The nanobody discussed here covered a patch of CutA, a divalent-cation tolerance protein from Dyella, made up of two helices, a proline-containing loop and neighbouring strands bearing aromatic and acidic side chains. Every structure and outcome below came from prediction, and binding was never measured.

Target sequence: MPDDVLVCLSTCPGAETARALAETLVAEGLAACVNQLPGAISTYAWQGRLHSDPEVLLVIKTTAGRFEALRERLVALHPYEVPELVALPVVDGHATYLDWVRAHAAVGGDGPAPSPAP

Starting nanobody: QVQLVEYGGGSVQAGGYLRLSCVASGSISSFKYIGWYRQAPGKERELVASINRVDFLVYADSVKGRFTISRDNAKNTVYLQMNSLKPEDTAVYYCAANPGFIPSDSYWGQGTQVTVSS

Modelled complex:
Amino acid sequence: MPDDVLVCLSTCPGAETARALAETLVAEGLAACVNQLPGAISTYAWQGRLHSDPEVLLVIKTTAGRFEALRERLVALHPYEVPELVALPVVDGHATYLDWVRAHAAVGGDGPAPSPAP
Amino acid sequence: QVQLVEYGGGSVQAGGYLRLSCVASGSISSFKYIGWYRQAPGKERELVASINRVDFLVYADSVKGRFTISRDNAKNTVYLQMNSLKPEDTAVYYCAANPGFIPSDSYWGQGTQVTVSS
């Protein structure tokens, strides 16, 4: 359902990039809120070598109806060619908060509204 | 094999300005992002500003409003306009370009010294 609330996870390489992405996604109405959690270490293999990089975790609250536009925009702005972006369905929550997310990431909606965010 | 060469470093008084250039030996449009980093003695290298393929800009908080990054694809050049310089901006400034697959795939210039006296 297009009003279904999603929590999306993405990572990026630093606090400056994290802030710029978060501000853009919220200002463009693609996300209601983006938490920026520093202190992640991402360990992965690439071309036969292990890497461990400091990253910032983005916790993005949006709706199923906005997800495709969010994905396209994030891929375009992100410093990685293949950025991490996964969506998790929200199965239950505080109804007033979930309604706030739906209102601020609605299909065809404008940018940010002047209301308190959790 | 892409080479990056920085130009425009030097010594200026506080409140002055400088413009740095980073000239690439190949097309800069092949990189997902290009940026300026700096390293002061005894400190870690830090991001100053970056610009990606779609002109998405990221700035360090310490330089917002004073520095401007830009690019000229026809000249394979990225610029950093540095206004209202402070002694704390004293550092070696490096240009770096990344194809966007992993953070360690950056190509780095040799750096140019910027010195701001009080």

Residues are numbered sequentially along each chain, without an antibody numbering scheme. Each variant was made from, and compared with, the best design up to that point, called the template.

The first variant combined K32F in CDR1 with F56L in CDR2. Lys32 hydrogen-bonded to the backbone of the target's Val75, His78 and Tyr80, while Phe56 rested on its Ala20, Leu21 and Leu77. The pair was predicted to be very harmful, and no reliable binding pose emerged. Phenylalanine cannot supply lysine's hydrogen bonds, but either replacement could have been responsible.

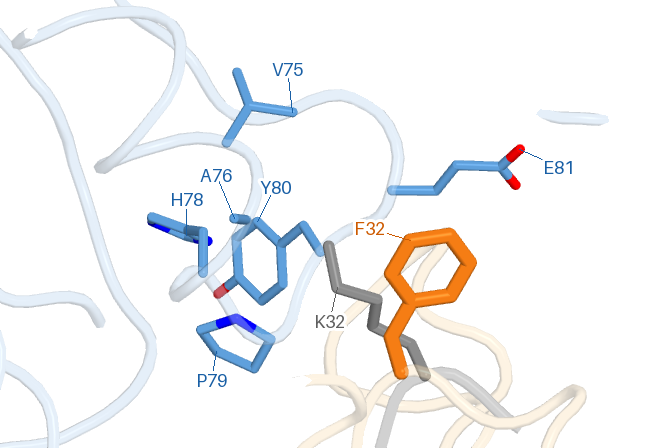
K32F beside target Val75, His78 and Tyr80, with the old side chain in gray, the new one in orange and target residues in blue. Only one of the repeated predictions is pictured each time, with dashes for its possible hydrogen bonds; the text goes by what most predictions agree on, which may be fewer bonds.

P103F changed a CDR3 proline that lay against the target's Asp53 and Tyr80. The result was a large predicted loss, again without a dependable pose. A bulky, rigid ring may fit this spot poorly, though there were no contacts to confirm that.

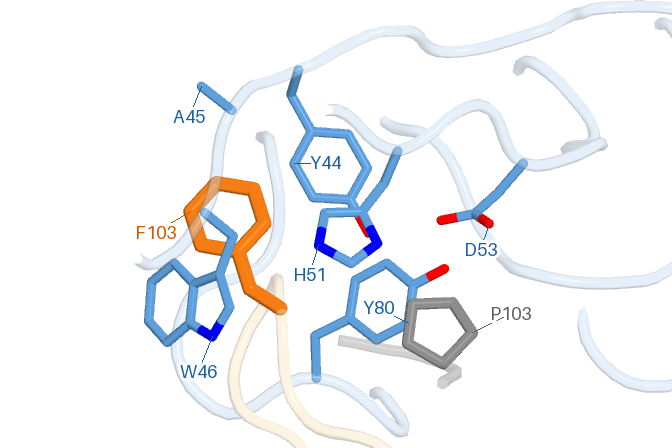
P103F laid onto the earlier design's pose, near target Tyr44, Asp53 and Tyr80.

F56L was then tried alone, at the ring that covered target Ala20, Leu21 and Leu77. This variant was expected to be a much weaker binder. Leu56 kept Ala20 and Leu77 but no longer reached Leu21, and a new contact from the binder's Val54 to Leu77 did not compensate. The hydrophobic patch between the helices probably needs the reach and flat face of an aromatic ring.

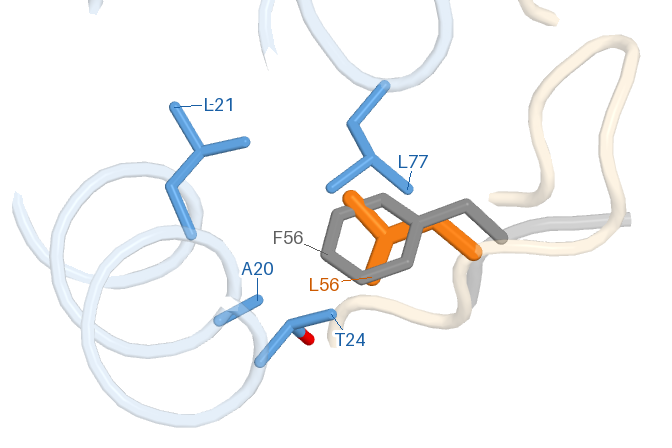
F56L against target Ala20, Leu21 and Leu77.

Y33S in CDR1 came with S104A in CDR3. Tyr33 leaned on the target's Pro79, and Ser104 only grazed its His51. Together they were predicted to be helpful, and the variant became the template. Ser33 kept the Pro79 contact and added a hydrogen bond to its backbone, while Ala104 sat against His51 and made a backbone hydrogen bond to target Tyr44. Small side chains may have let both loops settle closer, though their contributions could not be separated.

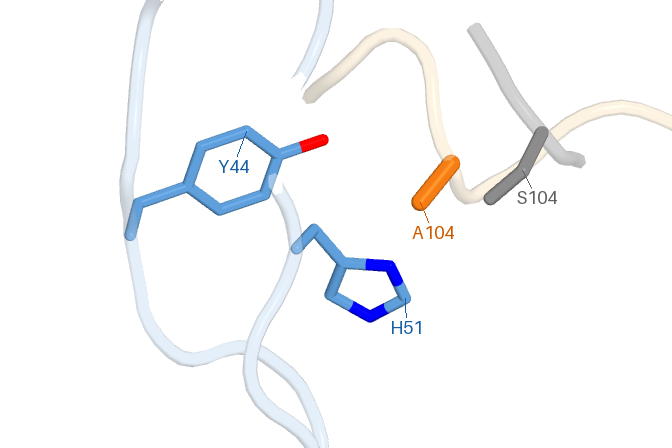
S104A with target Tyr44 and His51.

The next variant carried F56L, F101L, A104L and D105S. Phe56 covered the helical patch, Phe101 touched the target's Trp46, Ala104 held its Tyr44 and His51, and Asp105 brushed Trp46. A large loss was predicted, with no trustworthy pose. F56L had been damaging enough alone that little could be learned about the other three.

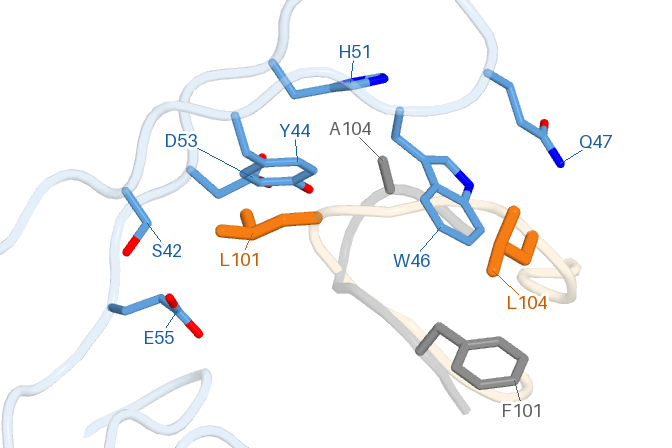
F101L and A104L laid onto the earlier design's pose, near target Tyr44, Trp46 and His51.

L57I, I102R, P103R and D105G were introduced together. Leu57 had no lasting contact and Asp105 hardly any, whereas Ile102 lay on target Tyr44 and Trp46, and Pro103 on Asp53 and Tyr80. This design was expected to be a stronger binder and took over as the template. Arg102 formed salt bridges with the target's Glu55 and Glu84, hydrogen-bonded to Ser42 and lay along Tyr44 and Tyr80. Arg103 hydrogen-bonded to the backbone of target Pro13 and Pro54, while Ile57 and Gly105 made no consistent contact. Adding positive charge and removing an aspartate plausibly suited this acidic surface, but no single replacement could be credited.

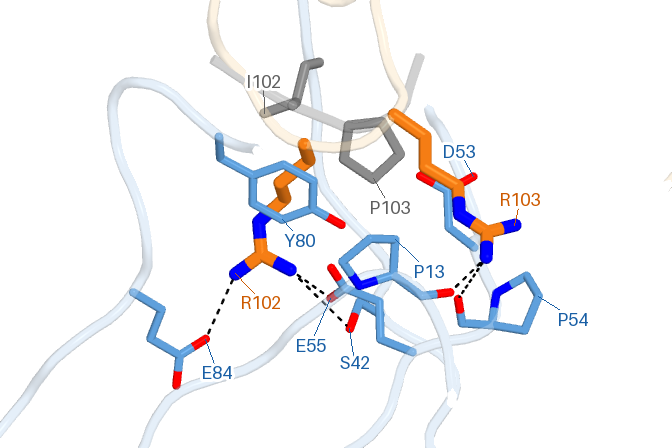
I102R and P103R among target Pro13, Asp53, Pro54, Glu55 and Glu84.

F101V shrank a ring that now touched the target's Tyr44, Trp46 and Val82. It was predicted to be harmless but no improvement, so the template stayed. Val101 kept Trp46 and Val82, which suggested that the Tyr44 contact was dispensable here.

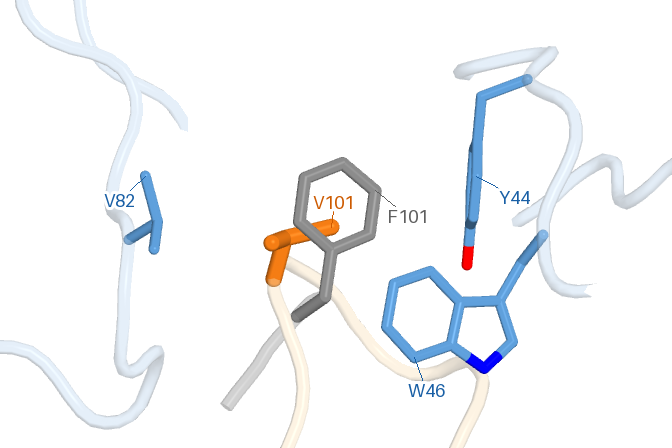
F101V with target Tyr44, Trp46 and Val82.

K32R, S33N, N52L and R102I involved all three CDRs. Lys32 and Ser33 bonded to the target backbone between Val75 and Tyr80, Asn52 to that of Ala76 and Leu77, and Arg102 paired with Glu55 and Glu84. The combination was predicted to be severely harmful, and no convincing pose was found. Disturbing so many polar contacts at once was the likely cause.

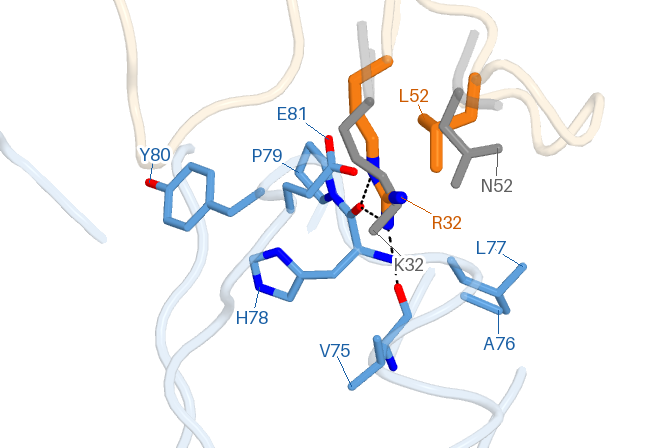
K32R and N52L along the target segment from Val75 to Glu81.

P99N replaced a CDR3 proline that scarcely touched the target's Glu81. It brought a predicted gain and was carried forward in the template. Asn99 touched Glu81 just as lightly, so its own contacts did not explain the result. The binder's Lys32 gained a contact with target Ala76, and its Asn98 one with Tyr80, perhaps because removing the proline let the loop relax.

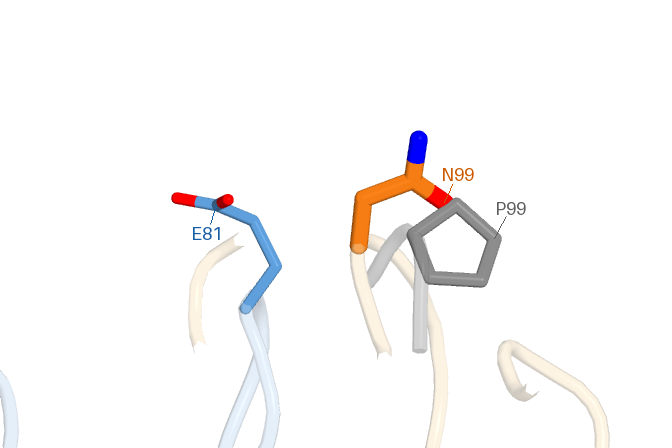
P99N near target Glu81.

G100R was paired with F101S. Gly100 made backbone-to-backbone hydrogen bonds with target Glu81 and Val82, and Phe101 touched Tyr44, Trp46 and Val82. The predicted effect was neutral, and neither was kept. Arg100 retained the Glu81 bond, while Ser101 touched only Val82. Backbone pairing apparently mattered more here than the ring at 101.

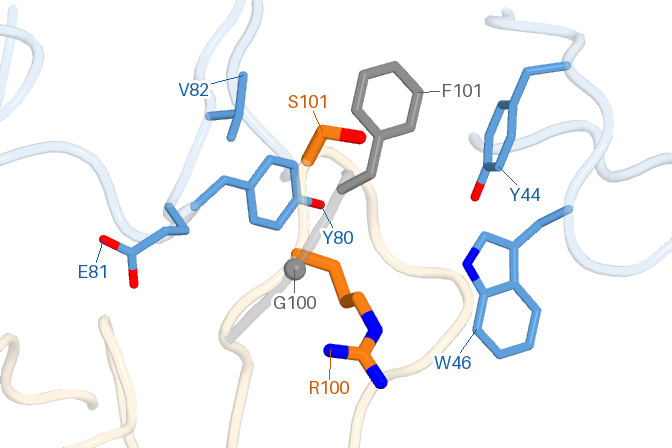
G100R and F101S with target Trp46, Glu81 and Val82.

S33A and F56Y altered the serine bonded to the target's Pro79 and the ring on its Ala20, Leu21 and Leu77. Neither gain nor loss was predicted, leaving the template in place. Ala33 still touched Pro79 but lost the hydrogen bond. Tyr56 kept all three hydrophobic contacts and added hydrogen bonds to target Thr24 and the Ala20 backbone. That fitted a preference for an aromatic ring, although opposing effects may have cancelled.

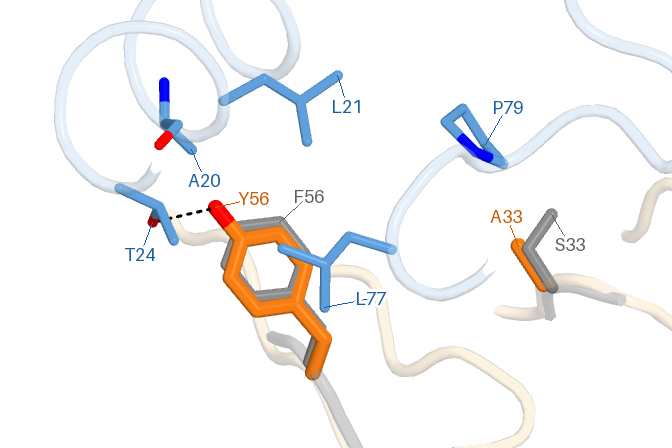
F56Y and S33A with target Ala20, Leu21, Thr24, Leu77 and Pro79.

R103I removed the arginine that bonded to the backbone of target Pro13 and Pro54. It was predicted to be harmless, without displacing the template. Ile103 nestled against the target's Pro13, Asp53 and Tyr80, so packing could apparently stand in for the hydrogen bonds.

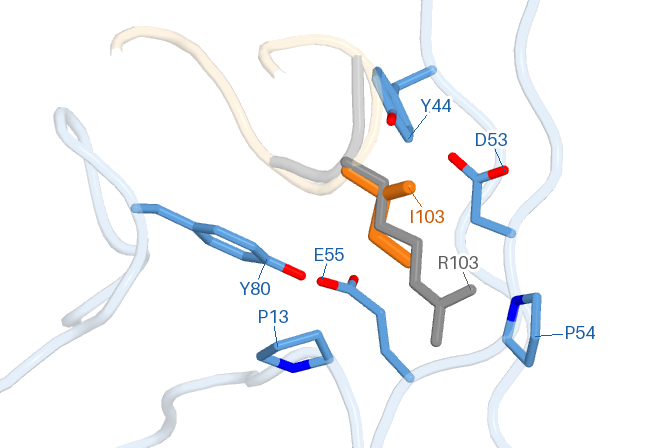
R103I among target Pro13, Asp53, Pro54 and Tyr80.

R102F changed the other arginine, which in this template bonded to target Thr11, bridged to Glu55 and Glu84, and touched Tyr44 and Tyr80. The variant was expected to bind about equally well and was not adopted. Phe102 kept only Tyr44, while the binder's Arg103 gained a backbone hydrogen bond to Tyr80. The salt bridges were seemingly worth less than they looked, possibly because burying charges costs energy.

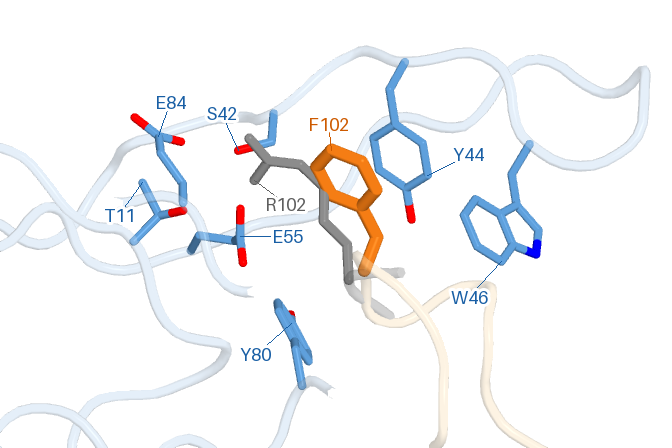
R102F with target Thr11, Tyr44, Glu55 and Glu84.

V54L in CDR2 accompanied N98L in CDR3, where Val54 touched the target's Ala76 and Asn98 its Tyr80. The outcome was a predicted loss. Both leucines kept those contacts, and Leu98 also reached Pro79, but hydrogen bonds from the binder's Ser33 to Pro79 and Gly100 to Glu81 disappeared. One or both leucines may have nudged the target loop out of alignment.

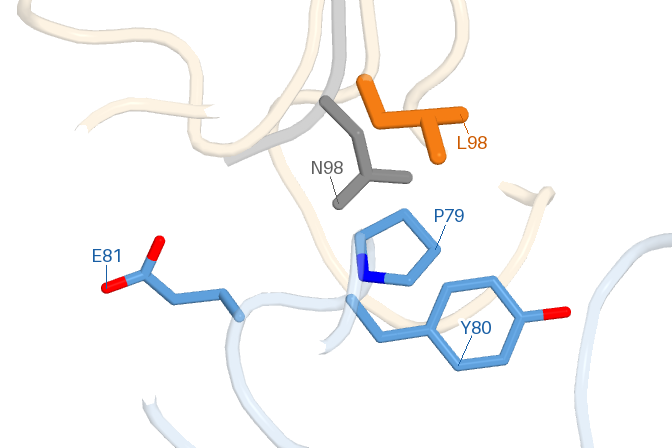
N98L beside target Pro79, Tyr80 and Glu81.

K32R, on its own, exchanged the lysine bonded to the backbone of target Val75, His78 and Tyr80 for another positive residue. It was predicted to be harmful. Of those bonds, Arg32 kept only the one to Val75, and the binder's Gly100 lost its bond to Val82. Lysine's compact amino group probably fits this cluster of carbonyls at a helix end better than a broad, flat guanidinium does.

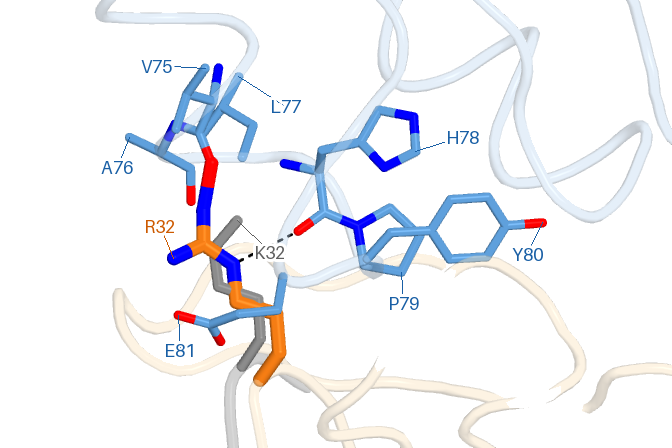
K32R with target Val75, His78 and Tyr80.

Y59F in CDR2 was combined with R103E. Tyr59 just skimmed the target's Glu16, while Arg103 bonded to Pro13 and Pro54 and lay against Asp53. A far weaker binder was expected. Phe59 remained peripheral, but Glu103 lost the arginine's contacts and only brushed target Tyr44 and His51. Since neutral isoleucine had been tolerated, repulsion from Asp53 was a likely cause, though Y59F was never tested separately.

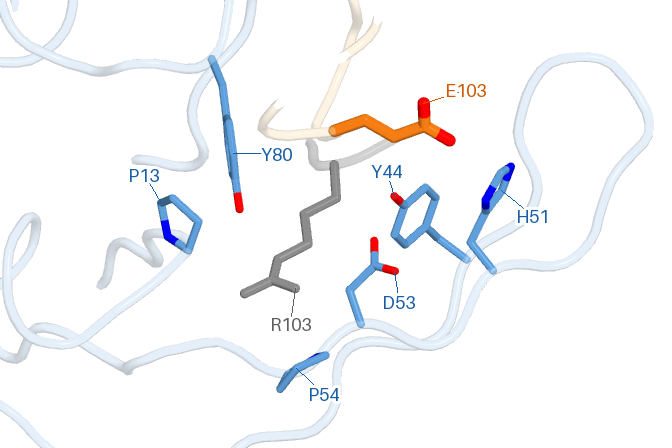
R103E near target Pro13, Asp53 and Pro54.

G100Y put a large side chain on the glycine whose backbone paired with target Glu81 and Val82. It was predicted to be harmless, with no net benefit. Tyr100 preserved both bonds and added contacts with the target's Trp46 and Val82, while the binder's Arg103 lost its bond to Pro54. There seemed to be room for a ring but little need for one.

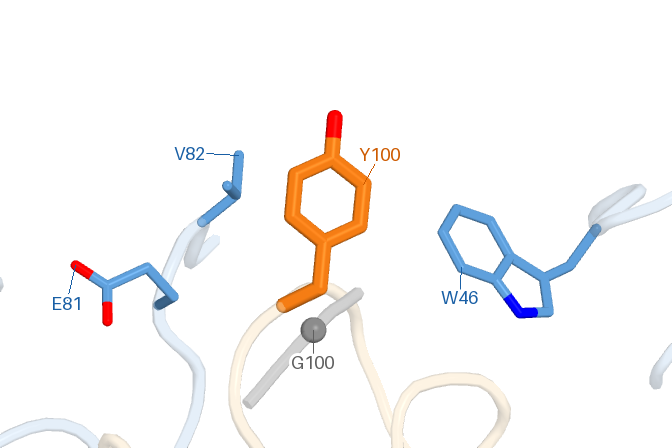
G100Y with target Trp46, Glu81 and Val82.

The best design overall was the template established by P99N, which also carried Y33S, L57I, I102R, P103R, S104A and D105G. It had a confidently modelled interface and was expected to be a much stronger binder than the starting nanobody.

Final sequence: QVQLVEYGGGSVQAGGYLRLSCVASGSISSFKSIGWYRQAPGKERELVASINRVDFIVYADSVKGRFTISRDNAKNTVYLQMNSLKPEDTAVYYCAANNGFRRAGSYWGQGTQVTVSS

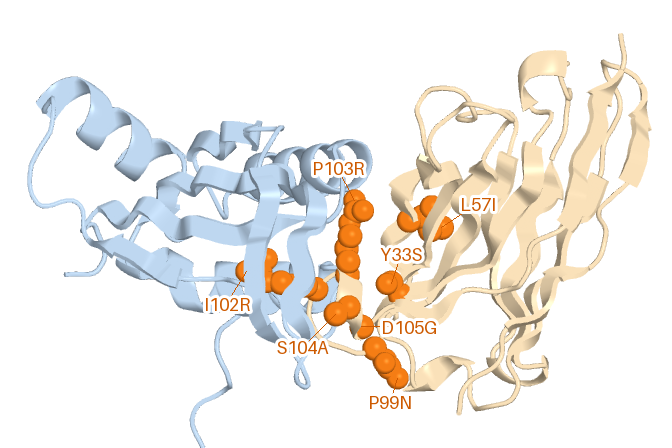
The final complex, with the target in pale blue, the binder in pale orange and side chains that differ from the start as orange spheres.

The predictions favored a binder that hydrogen-bonds to the target's exposed backbone from Val75 to Val82 and covers the hydrophobic patch of Ala20, Leu21 and Leu77. The clearest preferences in the binder were lysine at 32 and an aromatic ring at 56. Asn52 and the backbone at 100 supplied further hydrogen bonds, small residues at 33 and 104 helped as a pair, and asparagine was preferred to proline at 99.

Binder positions 100 to 103 were more forgiving. Arginines at 102 and 103 complemented the acidic strands, but phenylalanine at 102 or isoleucine at 103 did about as well. The predictions argued against arginine at 32, leucine at 56, phenylalanine or probably a negative charge at 103, and the leucine pair at 54 and 98, where extra packing came at the expense of hydrogen bonds to the target's backbone.